The target is a bacterial polymerase beta nucleotidyltransferase domain-containing protein.

Target sequence: MVDKKIVAKVKFFIHKLEKSGLDISSAYFYGSCVSGNAKSHSDIDVAIISKGFTGDIAKDIKTILPALKEADSKIETVRFRPDDFRDENPLVWEIKNKGVRVF

Starting minibinder sequence: MSKRRRARYALVNALNKGITLSKERARRLIRKEGRRYGASEEAIREAVAIKEDSSSLEDLSRRIRELLREVERQ

Predicted starting complex, target first:
Amino acid sequence: MVDKKIVAKVKFFIHKLEKSGLDISSAYFYGSCVSGNAKSHSDIDVAIISKGFTGDIAKDIKTILPALKEADSKIETVRFRPDDFRDENPLVWEIKNKGVRVF
Amino acid sequence: MSKRRRARYALVNALNKGITLSKERARRLIRKEGRRYGASEEAIREAVAIKEDSSSLEDLSRRIRELLREVERQ
């Protein structure tokens, strides 16, 4: 189970992304915060799936940075276009099978 | 998917997550994820070099995409 304070922070972040015009298909918690290994210093691992991402990592990071700075510096993102959110990628498999959907 | 392909994919994923990390944190992440999926030490060193030797965010992004394309061509 993901901590309610962490859930609130990530929902705020996603809300800010949507207000900036990003069309979000889905978002997931994954990694240590869903495996029960999270500590107070742990990053909050969030996957975001959106048609608005270009696949150019530099551009896509710039798209999310303003919302990220407003939310929490501990949020670490991975970004996917829907077409790239496929099980052949072992991280995608992990997110789908062990993650917790937040959006 | 072959073991080699999964390991290389894992390195791409680690590079993508590590793009916003310090070189030290990214190196640890790349090593951890590469070893988790059985990447050779040579492949891990090459991935670390991609992060450490890139001259800009754009250069790093381009090199990561090139590695991904190689993985997908298998």

All structures and binding outcomes here are computational predictions, and none has been measured.

The first mutant, Y9W, is predicted to bind about as well as the starting design. Tyr9, in the binder's first helix, lies against the target's Glu88, Asn89 and Pro90, and tryptophan covers the same residues. Neither the larger ring nor a new hydrogen bond from binder Thr20 to target Glu76 brings a clear gain, so the starting design remains the running best.

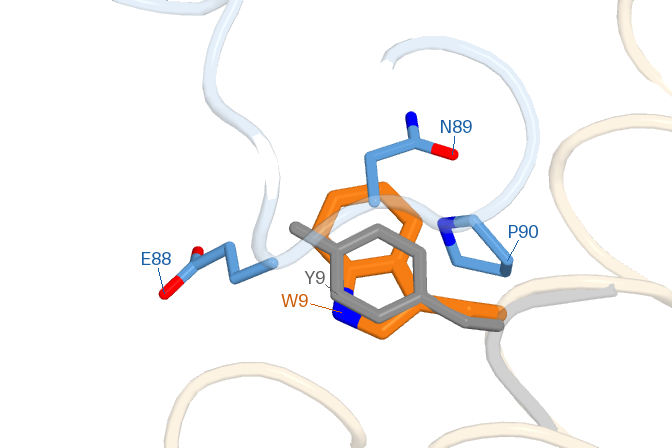
Y9W beside target Glu88, Asn89 and Pro90, with the old side chain gray, the new one orange and target residues blue. The close-ups each come from a single predicted structure, whose polar contacts are dashed; the discussion ignores those that don't recur across predictions.

Pairing L21M with E58R leaves predicted binding essentially unchanged. Binder loop residue 21 only grazes target Glu76, as leucine or methionine. In the fourth helix, Arg58 gives up the glutamate's contact with target Ala58 and its salt bridge to Lys62, which suggests that both are dispensable. Neither substitution is kept.

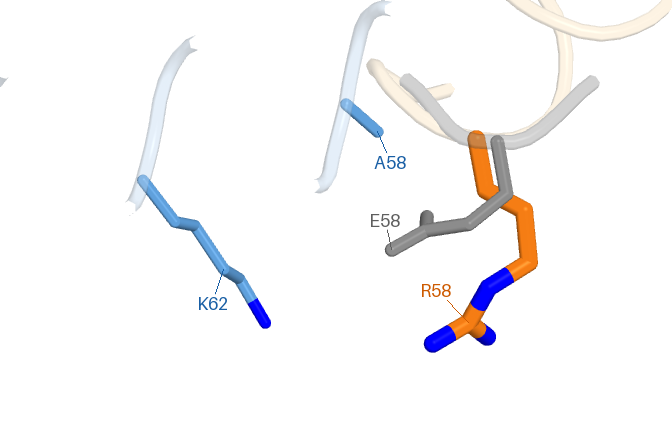
E58R with target Ala58 and Lys62.

The R5L mutant is predicted to bind worse. Arg5, in the binder's first helix, forms a salt bridge with target Glu88, whereas leucine finds no lasting partner. The lost charge pair is the likely cost, and arginine stays.

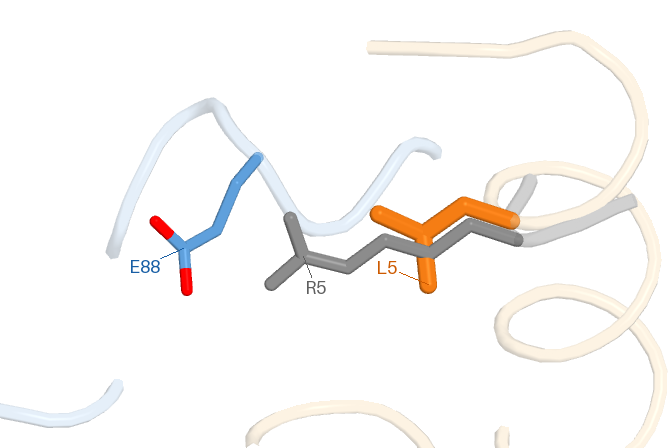
R5L near target Glu88.

With N13H and E58L together, predicted binding is far worse. Asn13, in the binder's first helix, normally hydrogen-bonds to target Asn89 and rests against Leu91. The mutant cannot be placed reliably on the target, so its contacts are unknown. The earlier tolerance of arginine at binder position 58 points suspicion toward His13, without proving it.

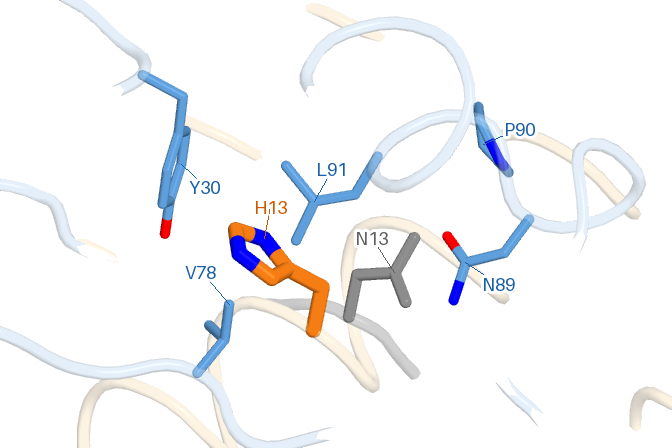
N13H among target Tyr30, Val78, Asn89, Pro90 and Leu91.

Combining M1W, R6I and E58S gives a mutant predicted to bind worse. The original binder residues touch the target at Glu88 (Met1), Pro90 (Arg6), and Ala58 and Lys62 (Glu58). Again the modelled arrangement is uncertain, and no single substitution can be blamed.

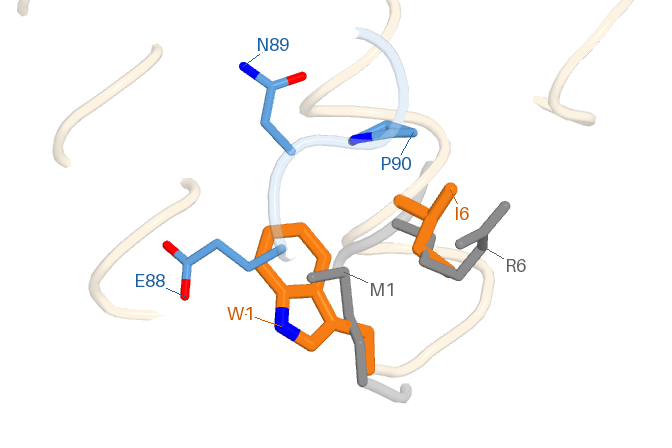
M1W and R6I near target Glu88, Asn89 and Pro90.

L57V makes little difference to predicted binding. Leucine and valine both reach target Ala58 from the binder's fourth helix, so the shorter hydrophobic side chain seems sufficient. With nothing gained, Leu57 stays.

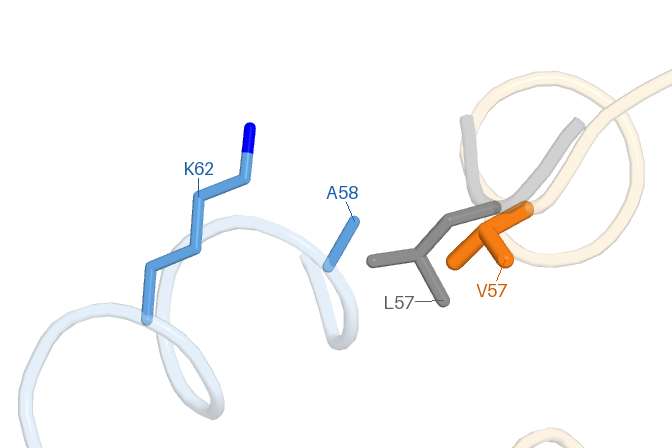
L57V beside target Ala58 and Lys62.

A mutant carrying N13D and L57D is predicted to bind far worse. No dependable complex emerges, but chemistry suggests two problems. Aspartate lacks the amide with which binder Asn13 can donate a hydrogen bond to target Asn89, and at binder position 57 it puts charge where leucine meets the target's nonpolar Ala58. Either or both may be responsible.

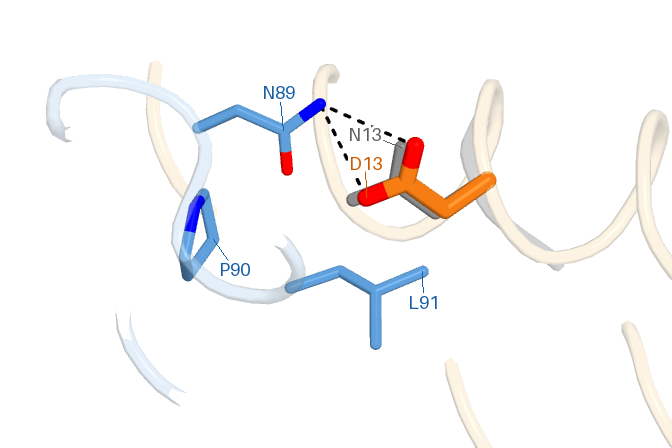
N13D near target Asn89, Pro90 and Leu91.

Predicted binding is worse with I64P. Binder Ile64 leans against target Ile57, and proline does not sustain that hydrophobic contact. Proline also lacks a backbone NH, so it may distort the fourth helix.

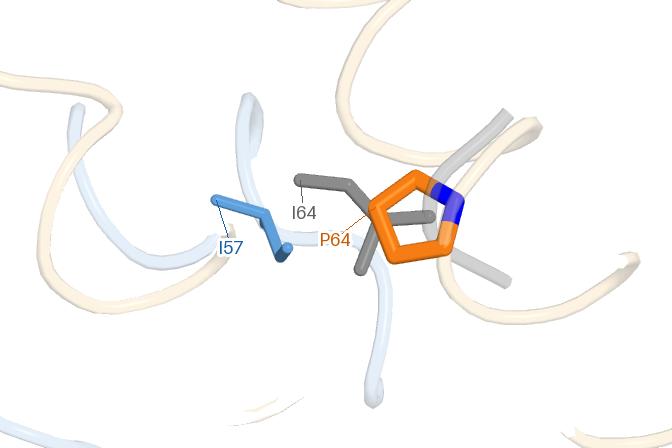
I64P opposite target Ile57.

N13G, on its own, is predicted to bind far worse. Glycine has no side chain to offer target Asn89 or Leu91, and the binder's placement becomes uncertain. This single substitution shows that position 13 matters, though glycine's tendency to loosen helices may add to the loss.

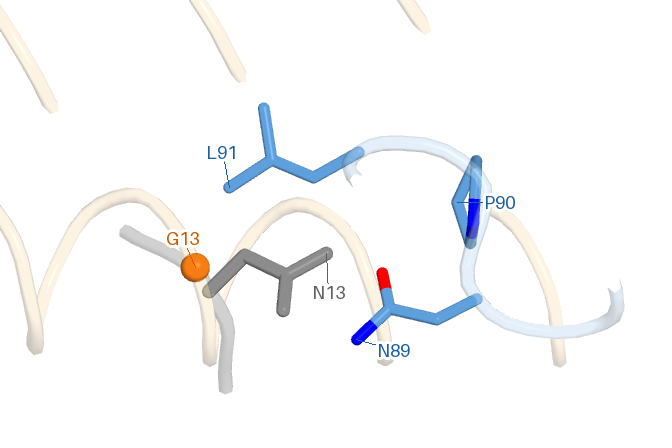
N13G near target Asn89, Pro90 and Leu91.

The N16D mutant is predicted to bind better. Asn16, in the binder's first helix, touches target Ile57. Aspartate keeps that contact and adds a salt bridge to target Arg79, while binder Thr20 hydrogen-bonds to target Glu76. That hydrogen bond also appeared with Y9W without a clear benefit, making the salt bridge the likelier explanation. This mutant becomes the running best.

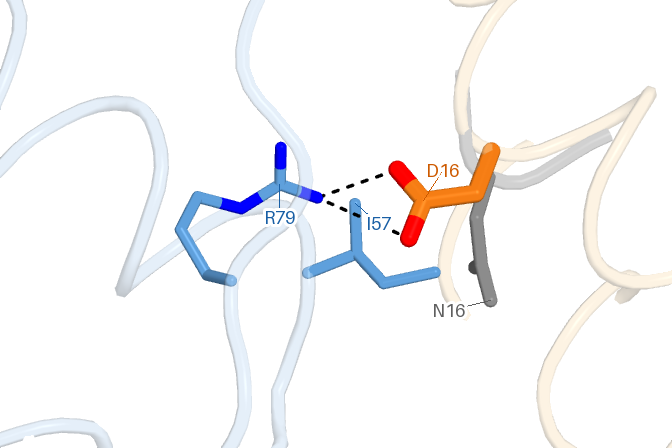
N16D with target Ile57 and Arg79.

Adding R6P and R65A yields worse predicted binding than the running best. Binder residue 6 only brushes target Pro90 before and after, while Ala65, in the fourth helix, loses arginine's salt bridge to target Asp56. That loss could explain the result, as could a proline disturbing the first helix. Both substitutions are dropped.

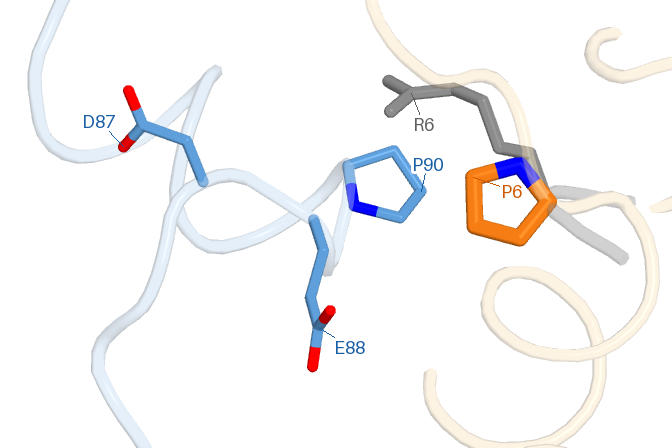
R6P near target Asp87, Glu88 and Pro90.

Y9F together with K17R is predicted to bind far better. Phe9 keeps tyrosine's contacts with target Glu88, Asn89 and Pro90, which evidently need no hydroxyl. Further along the first helix, Arg17 trades lysine's salt bridge to target Asp45 for a hydrogen bond to Tyr30 and packing against Tyr30 and Leu91. Elsewhere, binder Leu57 reaches target Ile61, although binder Arg5 loses its bridge to Glu88 and binder Glu33 approaches the like-charged target Glu94. Arginine's new contacts are a plausible source of the gain, but neither substitution is tested alone. Both enter the running best.

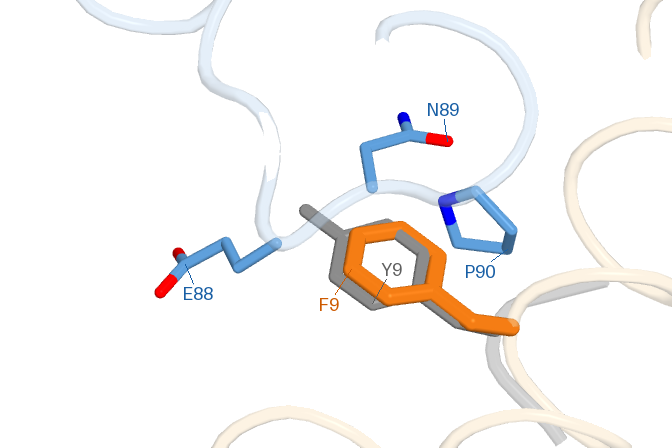
Y9F against target Glu88, Asn89 and Pro90.

The combination of R17Y, I19V and R65F is predicted to bind worse. Binder Tyr17 leaves target Tyr30 and Leu91, hydrogen-bonding to Asp45 and lying against Glu76 and Val78 instead. Val19 retains isoleucine's contacts with target Ile57 and Ile61, but Phe65 loses the bridge to Asp56, and binder Leu57 parts from Ile61. The substitutions at 17 and 65 are the likelier causes, and none of the three is kept.

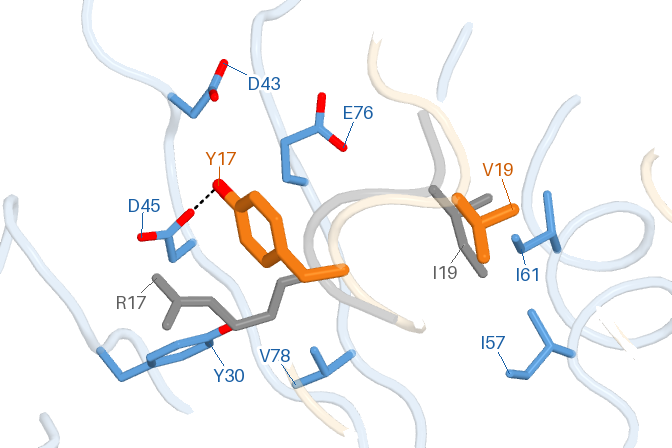
R17Y and I19V with target Tyr30, Asp45, Ile57, Ile61, Glu76 and Val78.

Predicted binding is better with S61T, R65Q and E72K, all in the binder's fourth helix. Thr61 gives up serine's hydrogen bond to the backbone of target Ala58 but nestles against both Ile57 and Ala58. Gln65 exchanges the Asp56 salt bridge for hydrogen bonds to the target backbone at Gly55 and Ile57, and also lies against Ile57. Lys72 pairs with target Asp84, where glutamate had no stable partner. These gains apparently outweigh packing lost at binder Arg17, Ile19 and Leu57, though the credit cannot be divided. All three join the running best.

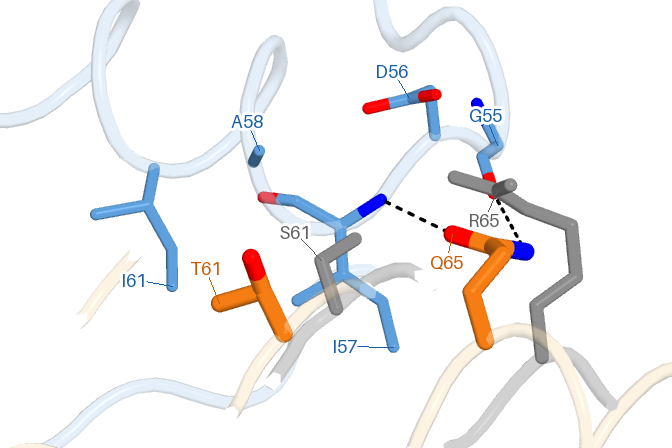
S61T and R65Q beside target Gly55, Asp56, Ile57, Ala58 and Ile61.

R17W is predicted to bind far worse. Tryptophan loses arginine's hydrogen bond to target Tyr30, yet still touches that ring, reaches Gly31 and Leu91, and hydrogen-bonds to Asp45. More contact need not mean a better fit. As with Tyr17, a bulky neutral ring may be a poor replacement for a flexible cation that can hydrogen-bond to Tyr30 near acidic Asp45. Arg17 stays.

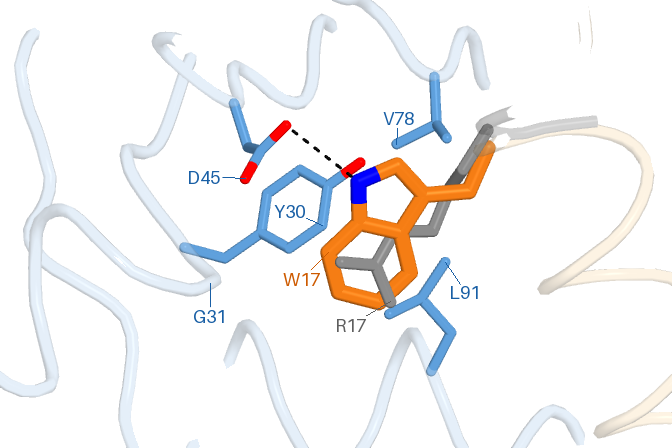
R17W among target Tyr30, Gly31, Asp45, Val78 and Leu91.

For the mutant with F9L, N13V and K72L, predicted binding is far worse. Of their predecessors' target contacts, Leu9 keeps only Pro90 and Val13 only Leu91, while Leu72 forfeits the bridge to Asp84. The binder shifts: its Arg6 gains a salt bridge to target Glu94, but its Arg17 leaves Tyr30 and its Thr20 loses the bond to Glu76. Removing several anchors at once probably allows the movement.

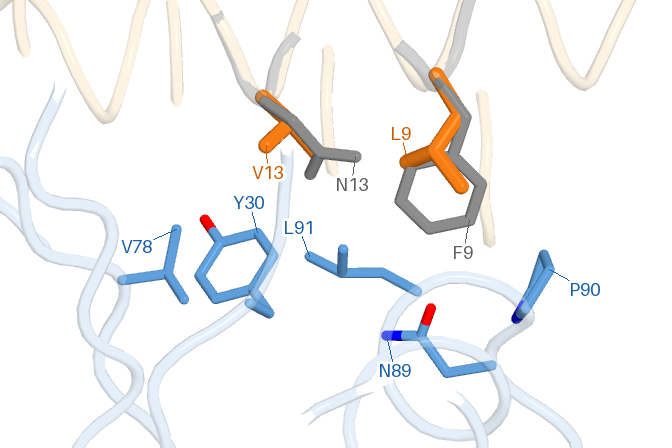
F9L and N13V near target Tyr30, Val78, Asn89, Pro90 and Leu91, with the old binder laid onto the new pose.

The N13Q mutant is predicted to bind worse. Glutamine touches target Asn89 and Leu91 but misses asparagine's hydrogen bond to Asn89, and renewed contact between binder Arg17 and Leu91 does not compensate. The extra methylene presumably misplaces the amide. Along with the other replacements here, this suggests that both asparagine's length and its chemistry matter.

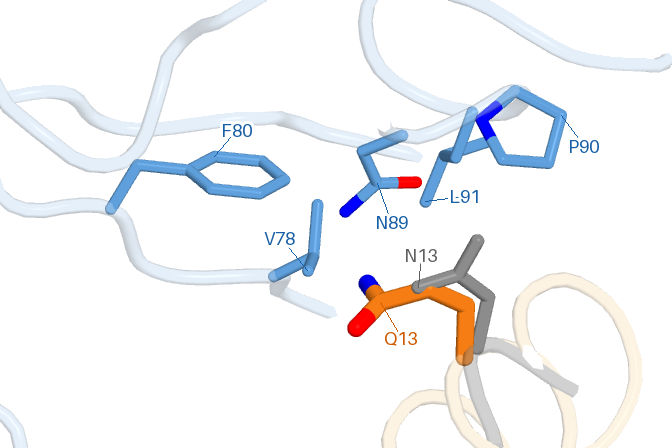
N13Q among target Val78, Phe80, Asn89, Pro90 and Leu91.

Introducing E33S and Q65S makes predicted binding worse. Ser33, in the binder's second helix, removes a negative charge near target Glu94, which in principle should ease repulsion. Ser65, however, only skims target Ile57 and loses glutamine's backbone hydrogen bonds, probably the larger effect. Like alanine and phenylalanine, serine makes no polar link to the target here. The pair is set aside.

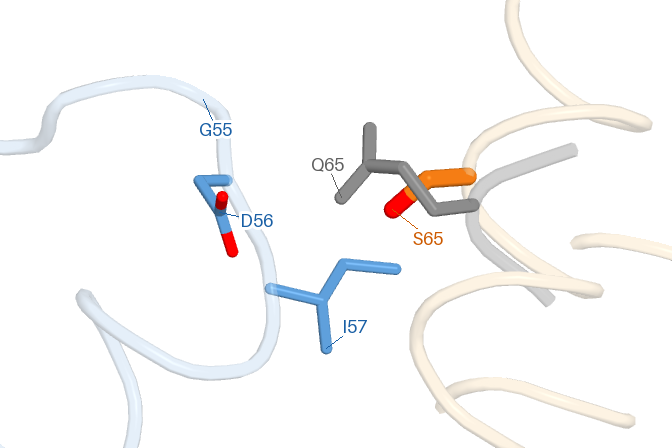
Q65S beside target Gly55, Asp56 and Ile57.

Y37F is predicted to bind about as well as the running best. Either ring, in the binder's second helix, rests on target Pro90, so the hydroxyl seems unimportant. Binder Arg36 no longer sits close to the like-charged target Lys98, but without evident benefit, and Tyr37 stays.

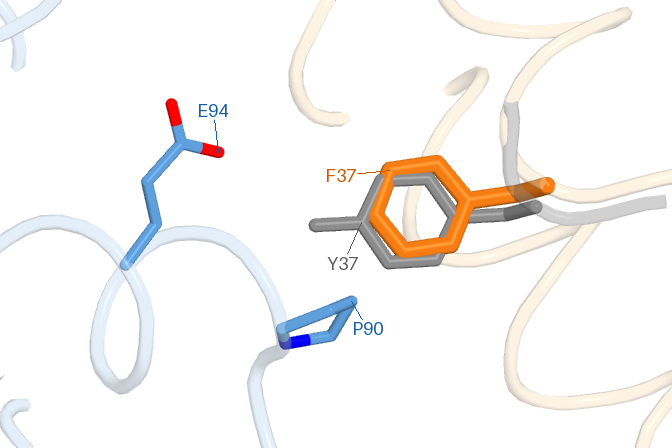
Y37F near target Pro90 and Glu94.

The best design overall carries N16D, Y9F, K17R, S61T, R65Q and E72K, and is predicted to bind far better than the starting design.

Final sequence: MSKRRRARFALVNALDRGITLSKERARRLIRKEGRRYGASEEAIREAVAIKEDSSSLEDLTRRIQELLREVKRQ

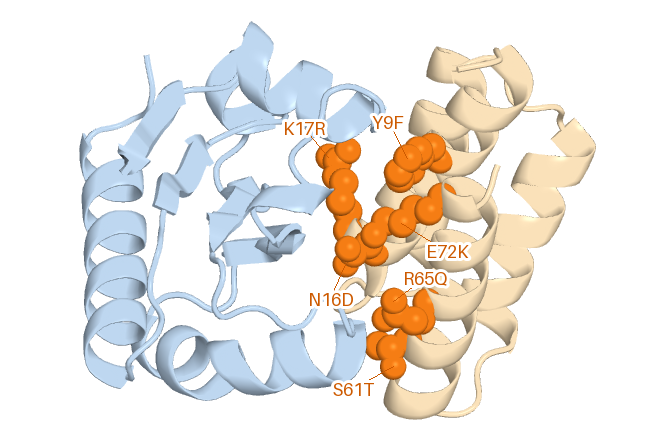
The final complex, with the target pale blue, the binder pale orange and side chains that differ from the start as orange spheres.

The predictions favor a binder whose first helix holds the target's stretch from Glu88 to Leu91, with an aromatic ring at position 9 and, above all, asparagine at 13 to hydrogen-bond to Asn89. They also favor Arg5 near target Glu88, a salt bridge present again in the final model, Asp16 opposite Arg79, and Arg17 against Tyr30. The second helix supports these with a ring at 37 on Pro90 and salt bridges from Arg25 and Arg36 to target Asp43 and Glu94, though those bridges are untested.

On the fourth helix, the favored design sets Thr61 and hydrophobic Ile64 against target Ile57, uses a long polar side chain at 65 to reach the target backbone, and places Lys72 opposite Asp84. The evidence for 61, 65 and 72 comes only from combined substitutions. Binder positions 21 and 58 appear more forgiving. The predictions argue against replacing Asn13, putting bulky rings at 17, removing the charge at 5, leaving 65 without a polar contact, or introducing proline into the binding helices.